Student: What surface does this minibinder cover on its target, a sulfur relay protein from Erwiniaceae?

Target: MYMLHIITKSPVNFDIQSLFLTINSSDDVLTIQDGVLLSLNNNVYLKQIVKYSVNLYVLYEDISARGLIKQLSNLFIIVRYSEFIELTVKHTKQITW

Starting binder: SDEEIFEFARRDPDAVAIILRFMEESANDPDSGLSEEDRERLRREARELYEIYKRALEEREREQ

Predicted complex (target, then binder):
Amino acid sequence: MYMLHIITKSPVNFDIQSLFLTINSSDDVLTIQDGVLLSLNNNVYLKQIVKYSVNLYVLYEDISARGLIKQLSNLFIIVRYSEFIELTVKHTKQITW
Amino acid sequence: SDEEIFEFARRDPDAVAIILRFMEESANDPDSGLSEEDRERLRREARELYEIYKRALEEREREQ
């Protein structure tokens, strides 16, 4: 079963350790809103996330709106809202953090 | 595709409503650095999704 983890809050504003306990291989992660802060270079949490075989996505509209594109980790694939909708459709379940 | 989105909205209309809210917040945030061209595209995409969502809710109610 594929789960889409939608991260909406800054890594310091939600229980990110619960995310790590919940995430499985074959899940995907998408950062939107303030969650795009998880997608920045040198984020300490990236080392834990990369242990899973998951695709990592960041919403262009939100990281661009915050002026953070140049700080984006190359581990994340940039998607637009049209692609966000497609990701949601293709996953069996979604969970929002 | 629009058909896949319609079937998803029939199964989980609350998830689609949340996505619509995020799209509106992004398109209309006056403090955002998002370009006007991107805002216009996002508004158009939100209108398209909203029409699919409305049709899905109507079908869901008819089946209830």

Tutor: A mostly helical patch, where the target's I32, Y81, F84, I85 and V89 offer nonpolar surface alongside charged E61, D62, R80 and E86. All structures and binding outcomes here are computed, not measured. Each step edits the best design so far, called the parent.

Student: Do I5->V and I19->V together undermine what the parent does well?

Tutor: Yes, predicted binding weakens. In the parent, I5 rests on the target's I85, and I19 on its F84 and T88. Each valine is a carbon shorter and may fit less snugly, but the variant has no reliable pose, and this step cannot separate the edits.

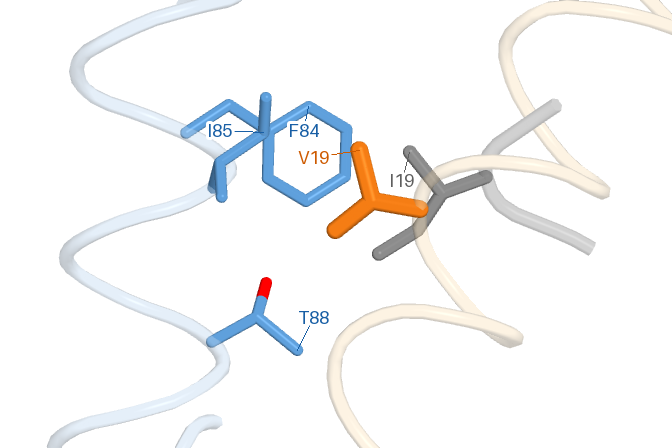
I19->V near target F84, I85 and T88, with the old side chain gray, the new one orange and target residues blue. Each close-up shows one of several predicted models, with close polar atoms joined by dashes; some don't hold up in repeat predictions, and the text doesn't count them.

Student: Would I19->Y be a gain or a loss?

Tutor: A large predicted loss. Tyrosine's placement is uncertain, but its bulky, hydroxyl-tipped ring may not fit where isoleucine meets the target's F84 and T88.

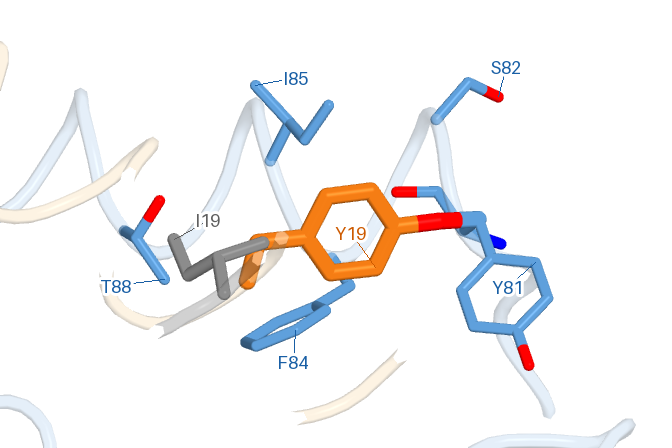
I19->Y near target Y81, F84, I85 and T88.

Student: Would S26->Y tighten or loosen the grip?

Tutor: Loosen it sharply, the prediction says. S26, on the binder's second helix, hydrogen-bonds to target D62 and Y81. No dependable pose emerges, but tyrosine probably holds its hydroxyl too far out to keep those bonds.

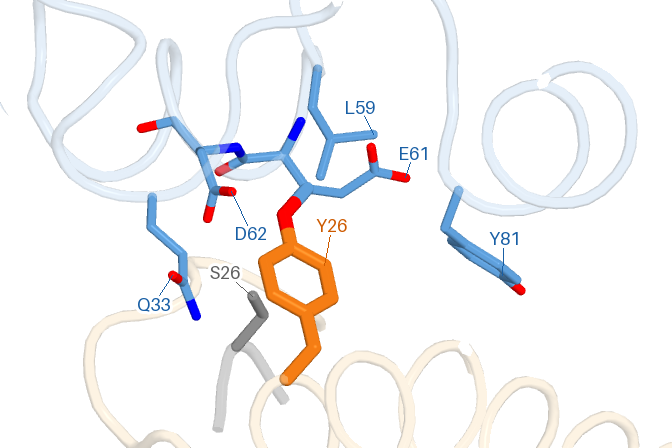
S26->Y near target Q33, D62 and Y81.

Student: With M23->I and L34->N, is binding stronger or weaker?

Tutor: Far weaker, as modeled. The parent's M23 lies against target Y81, and its loop residue L34 against target E61. Branching at one and polarity at the other could spoil that packing, though the variant cannot be placed confidently and neither edit can be singled out.

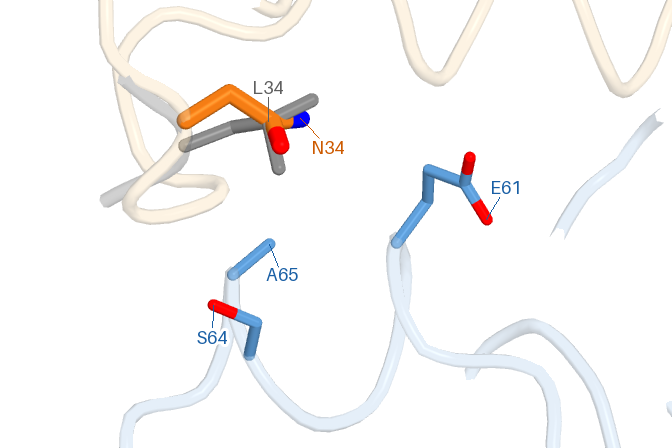
L34->N, laid onto the parent's pose, near target E61, S64 and A65.

Student: Does the variant with E4->D and D38->E outperform the parent?

Tutor: No, it is predicted to underperform badly. Binder E4 sits near the target's like-charged E86, while binder D38 forms a salt bridge with target R80. Both edits preserve charge, so altered reach may matter, but without a trustworthy pose the cause stays open.

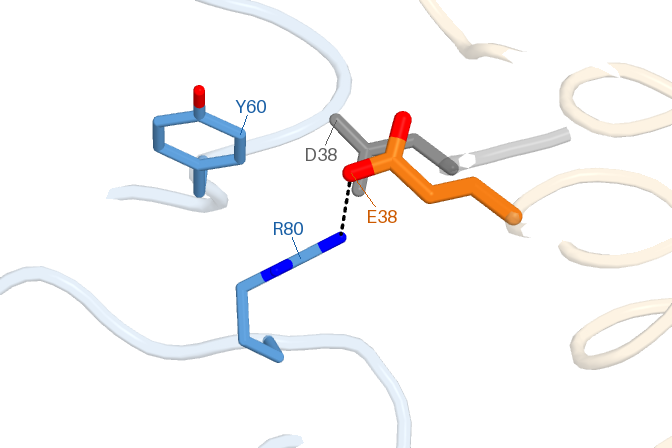
D38->E near target Y60 and R80.

Student: Does D38->L undermine the parent's binding?

Tutor: Yes, it is expected to. Leucine cannot form the salt bridge linking the binder's third helix to target R80. That is a plausible cause, though its new contacts are unresolved.

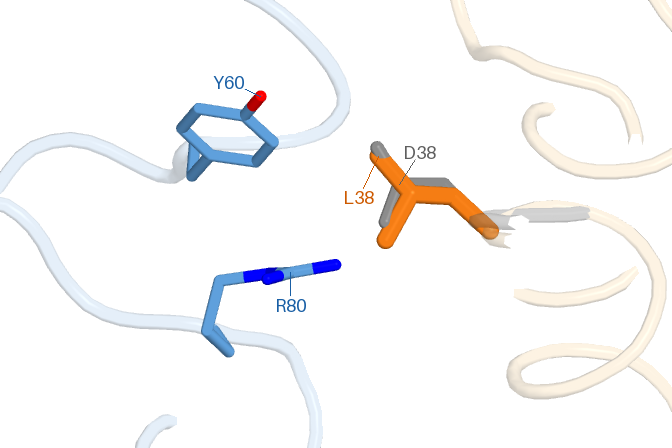
D38->L, laid onto the parent's pose, near target Y60 and R80.

Student: Is M23->F a gain or a loss?

Tutor: A heavy computed loss. Flexible methionine can mold itself to the target's Y81, where a rigid ring may crowd the interface. There is no settled pose to confirm this.

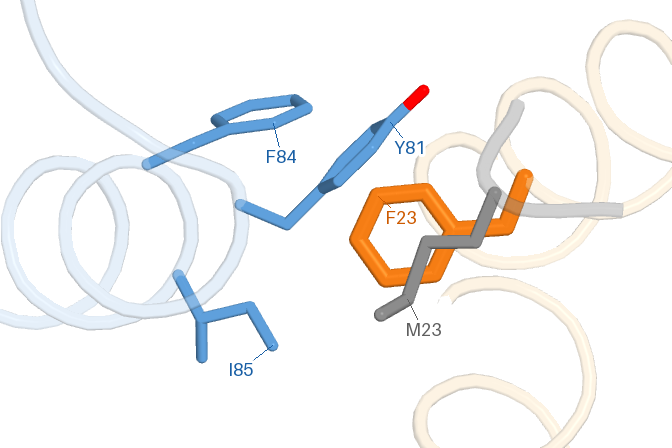
M23->F near target Y81, F84 and I85.

Student: Would L34->K tighten or loosen the hold?

Tutor: Loosen it greatly, by prediction. Lysine looks like a partner for the target's E61, yet no convincing arrangement appears. Leucine packs against that glutamate, so nonpolar shape may matter more here than opposite charge.

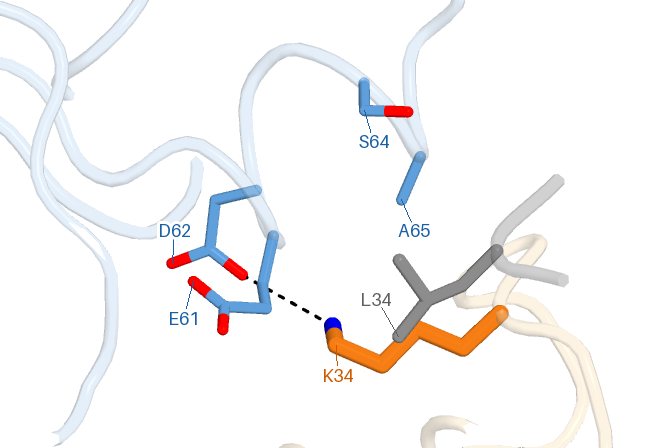
L34->K near target E61, D62, S64 and A65.

Student: And I5->V alone: stronger or weaker?

Tutor: Weaker in the prediction, even with binder I19 intact. The pose is uncertain, but the first helix may need isoleucine's extra carbon to reach target I85.

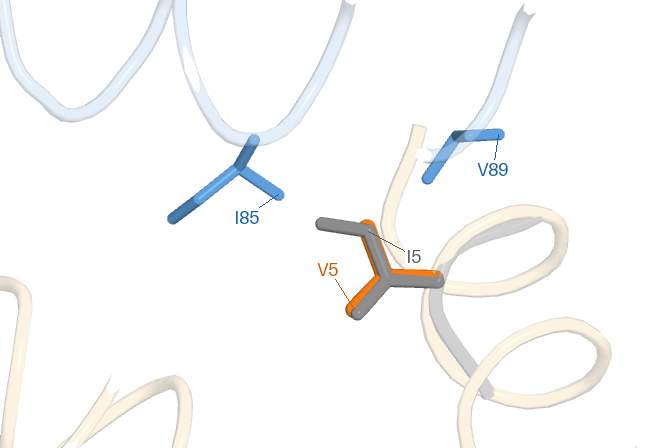
I5->V near target I85 and V89.

Student: Does L42->I outperform the parent?

Tutor: Yes, its predicted binding is better, and it becomes the parent. Leucine on the third helix touches target Y81; isoleucine touches both Y81 and E61. Elsewhere, binder S26 gains packing against target Y81, binder L49 meets target I85, and binder R41 forms a salt bridge with target E61. Moving the branch point may help the helix settle.

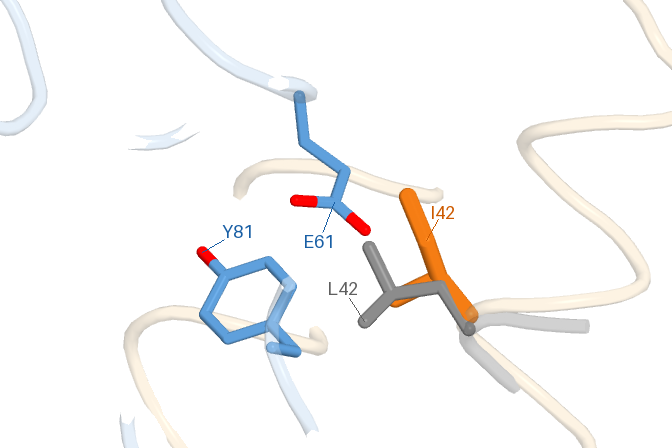
L42->I near target E61 and Y81.

Student: Does F22->M undermine what this parent does well?

Tutor: No, it builds on it in the model and is carried forward. Methionine, on the second helix, keeps phenylalanine's packing with target I32, Y81 and F84 and the backbone hydrogen bond to Y81, but leaves Q33. Binder D38 gains packing and a hydrogen bond with target Y60, perhaps outweighing two other losses: binder I19's contact with target T88, and binder E25's hydrogen bond to target Q33.

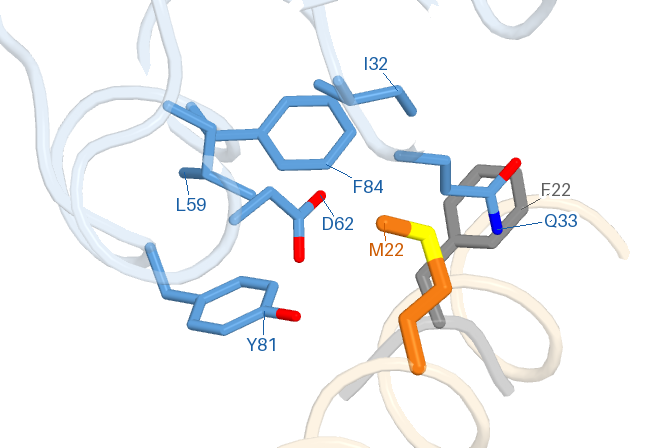
F22->M near target I32, Q33, Y81 and F84.

Student: Would D12->N be a gain or a loss?

Tutor: A predicted gain, so it joins the parent. This binder loop position makes no lasting target contact before or after. The edit removes a negative charge, but the contacts do not explain the result.

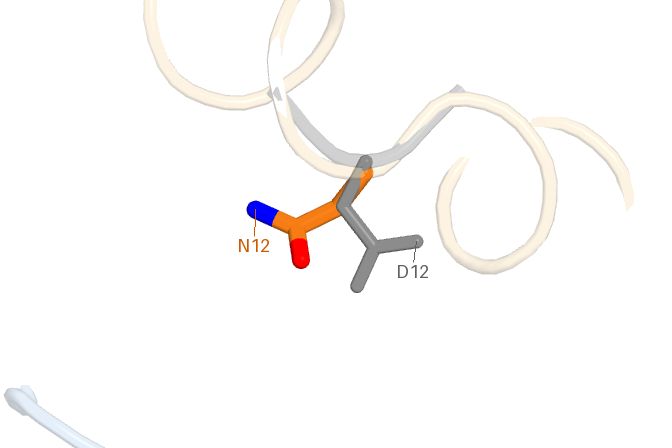
D12->N, with no target residue close enough to be drawn.

Student: Would M22->W with R41->Q tighten or loosen the grip?

Tutor: Tighten it, as computed, and both are kept. Tryptophan retains packing with target I32 and F84 and the backbone bond to Y81, though it no longer packs against Y81. Glutamine gives up the salt bridge to target E61 and only grazes target R80, but removes a positive charge beside it, and binder D38 now pairs with R80. Either the broad ring or the eased repulsion could help; neither is isolated.

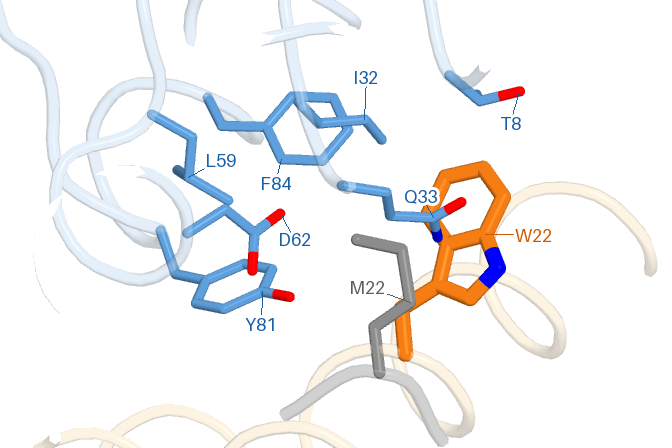
M22->W near target T8, I32, Y81 and F84.

Student: Which word fits binding after W22->E, stronger or weaker?

Tutor: Weaker, by a wide predicted margin. Glutamate hydrogen-bonds to target Q33 but loses the packing with I32 and F84 and the backbone bond to Y81. Binder S26 also loses its bond to target Y81. A charge seems poorly suited to this nonpolar spot.

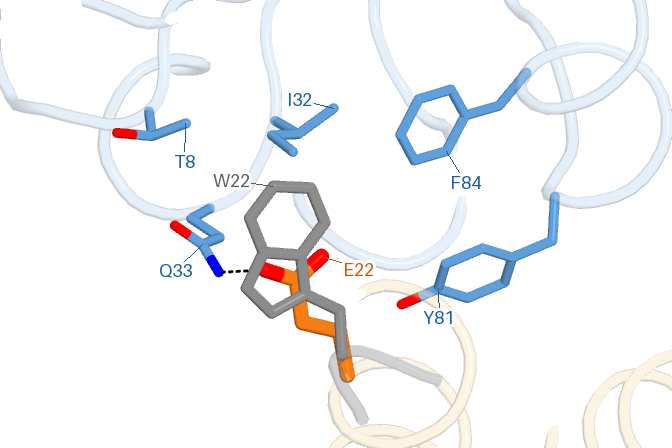
W22->E near target I32, Q33, Y81 and F84.

Student: Does E45->Y outperform the parent?

Tutor: No, they are predicted to perform alike, so the parent stays. On the third helix, glutamate sits near the target's like-charged E61, whereas tyrosine lies against its Y81, S82 and I85. That looks favorable, and the contacts do not explain why no benefit follows.

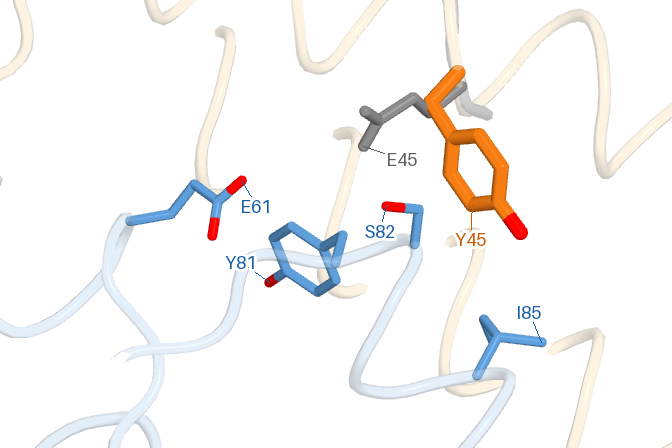
E45->Y near target E61, Y81, S82 and I85.

Student: Does S32->V undermine the parent?

Tutor: Yes, modeled binding falls. Serine in the binder's loop just brushes target A65, while valine finds no stable contact. Binder W22 picks up target I6 and T8, but binder I19 and D38 lose their packing with target F84 and Y60, respectively. A branched residue may reshape the loop and shift the binder.

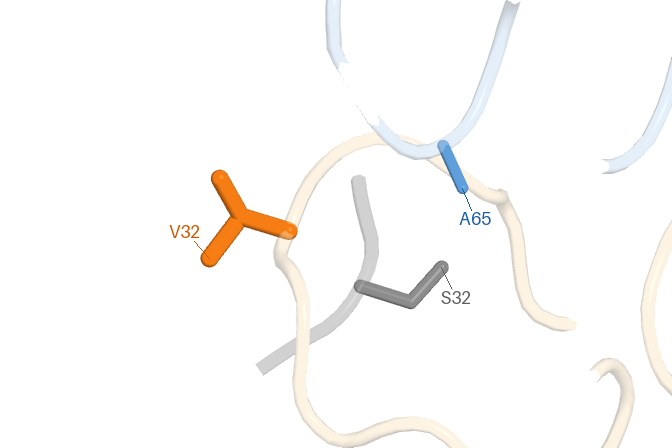
S32->V near target A65.

Student: Is G33->W a gain or a loss?

Tutor: Neither, by prediction, and it is not kept. The loop's backbone hydrogen bond to the backbone of target A65 survives, and the ring adds contact with target A65 and G67. The backbone bond may be what counts here.

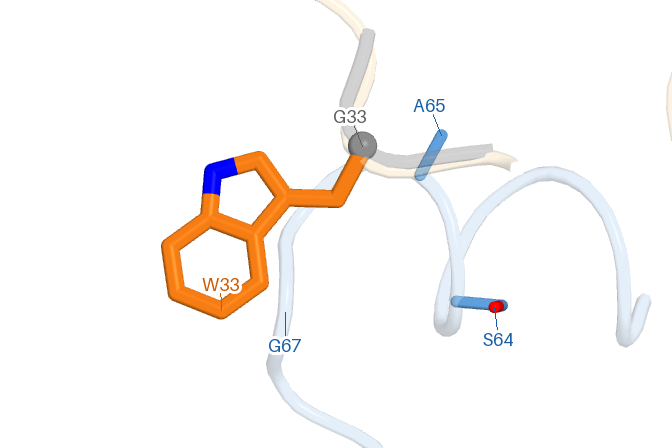
G33->W near target S64, A65 and G67.

Student: Which design comes out best overall?

Tutor: The one carrying D12->N, F22->W, R41->Q and L42->I. It is predicted to bind far better than the start, with a confidently modeled interface.

Its sequence: SDEEIFEFARRNPDAVAIILRWMEESANDPDSGLSEEDREQIRREARELYEIYKRALEEREREQ

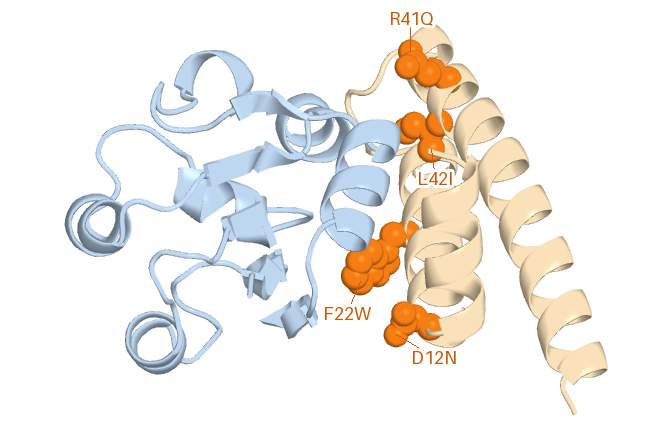
The whole final complex, with the target pale blue, the binder pale orange and side chains that differ from the start as orange spheres.

Student: So what does this target want from a binder?

Tutor: The predictions favor closely fitted nonpolar side chains over the target's I32, Y81, F84 and I85: isoleucine at binder positions 5, 19 and 42, methionine at 23, and at 22 methionine or, alongside Q41, tryptophan. Binder F8 covers target T88, V89 and Q94, though no edit tests it.

Around that core, they favor a small hydrogen-bonding residue at binder position 26, leucine at 34, a loop backbone that bonds to target A65, and aspartate at 38 facing target Y60 and R80, perhaps best without a positive binder neighbor.

They disfavor aromatic bulk at binder positions 19, 23 and 26, valine at 5 or 32, glutamate at 22, lysine at 34 and leucine at 38. Large rings at 33 and 45 are tolerated, but their added contacts bring no predicted gain.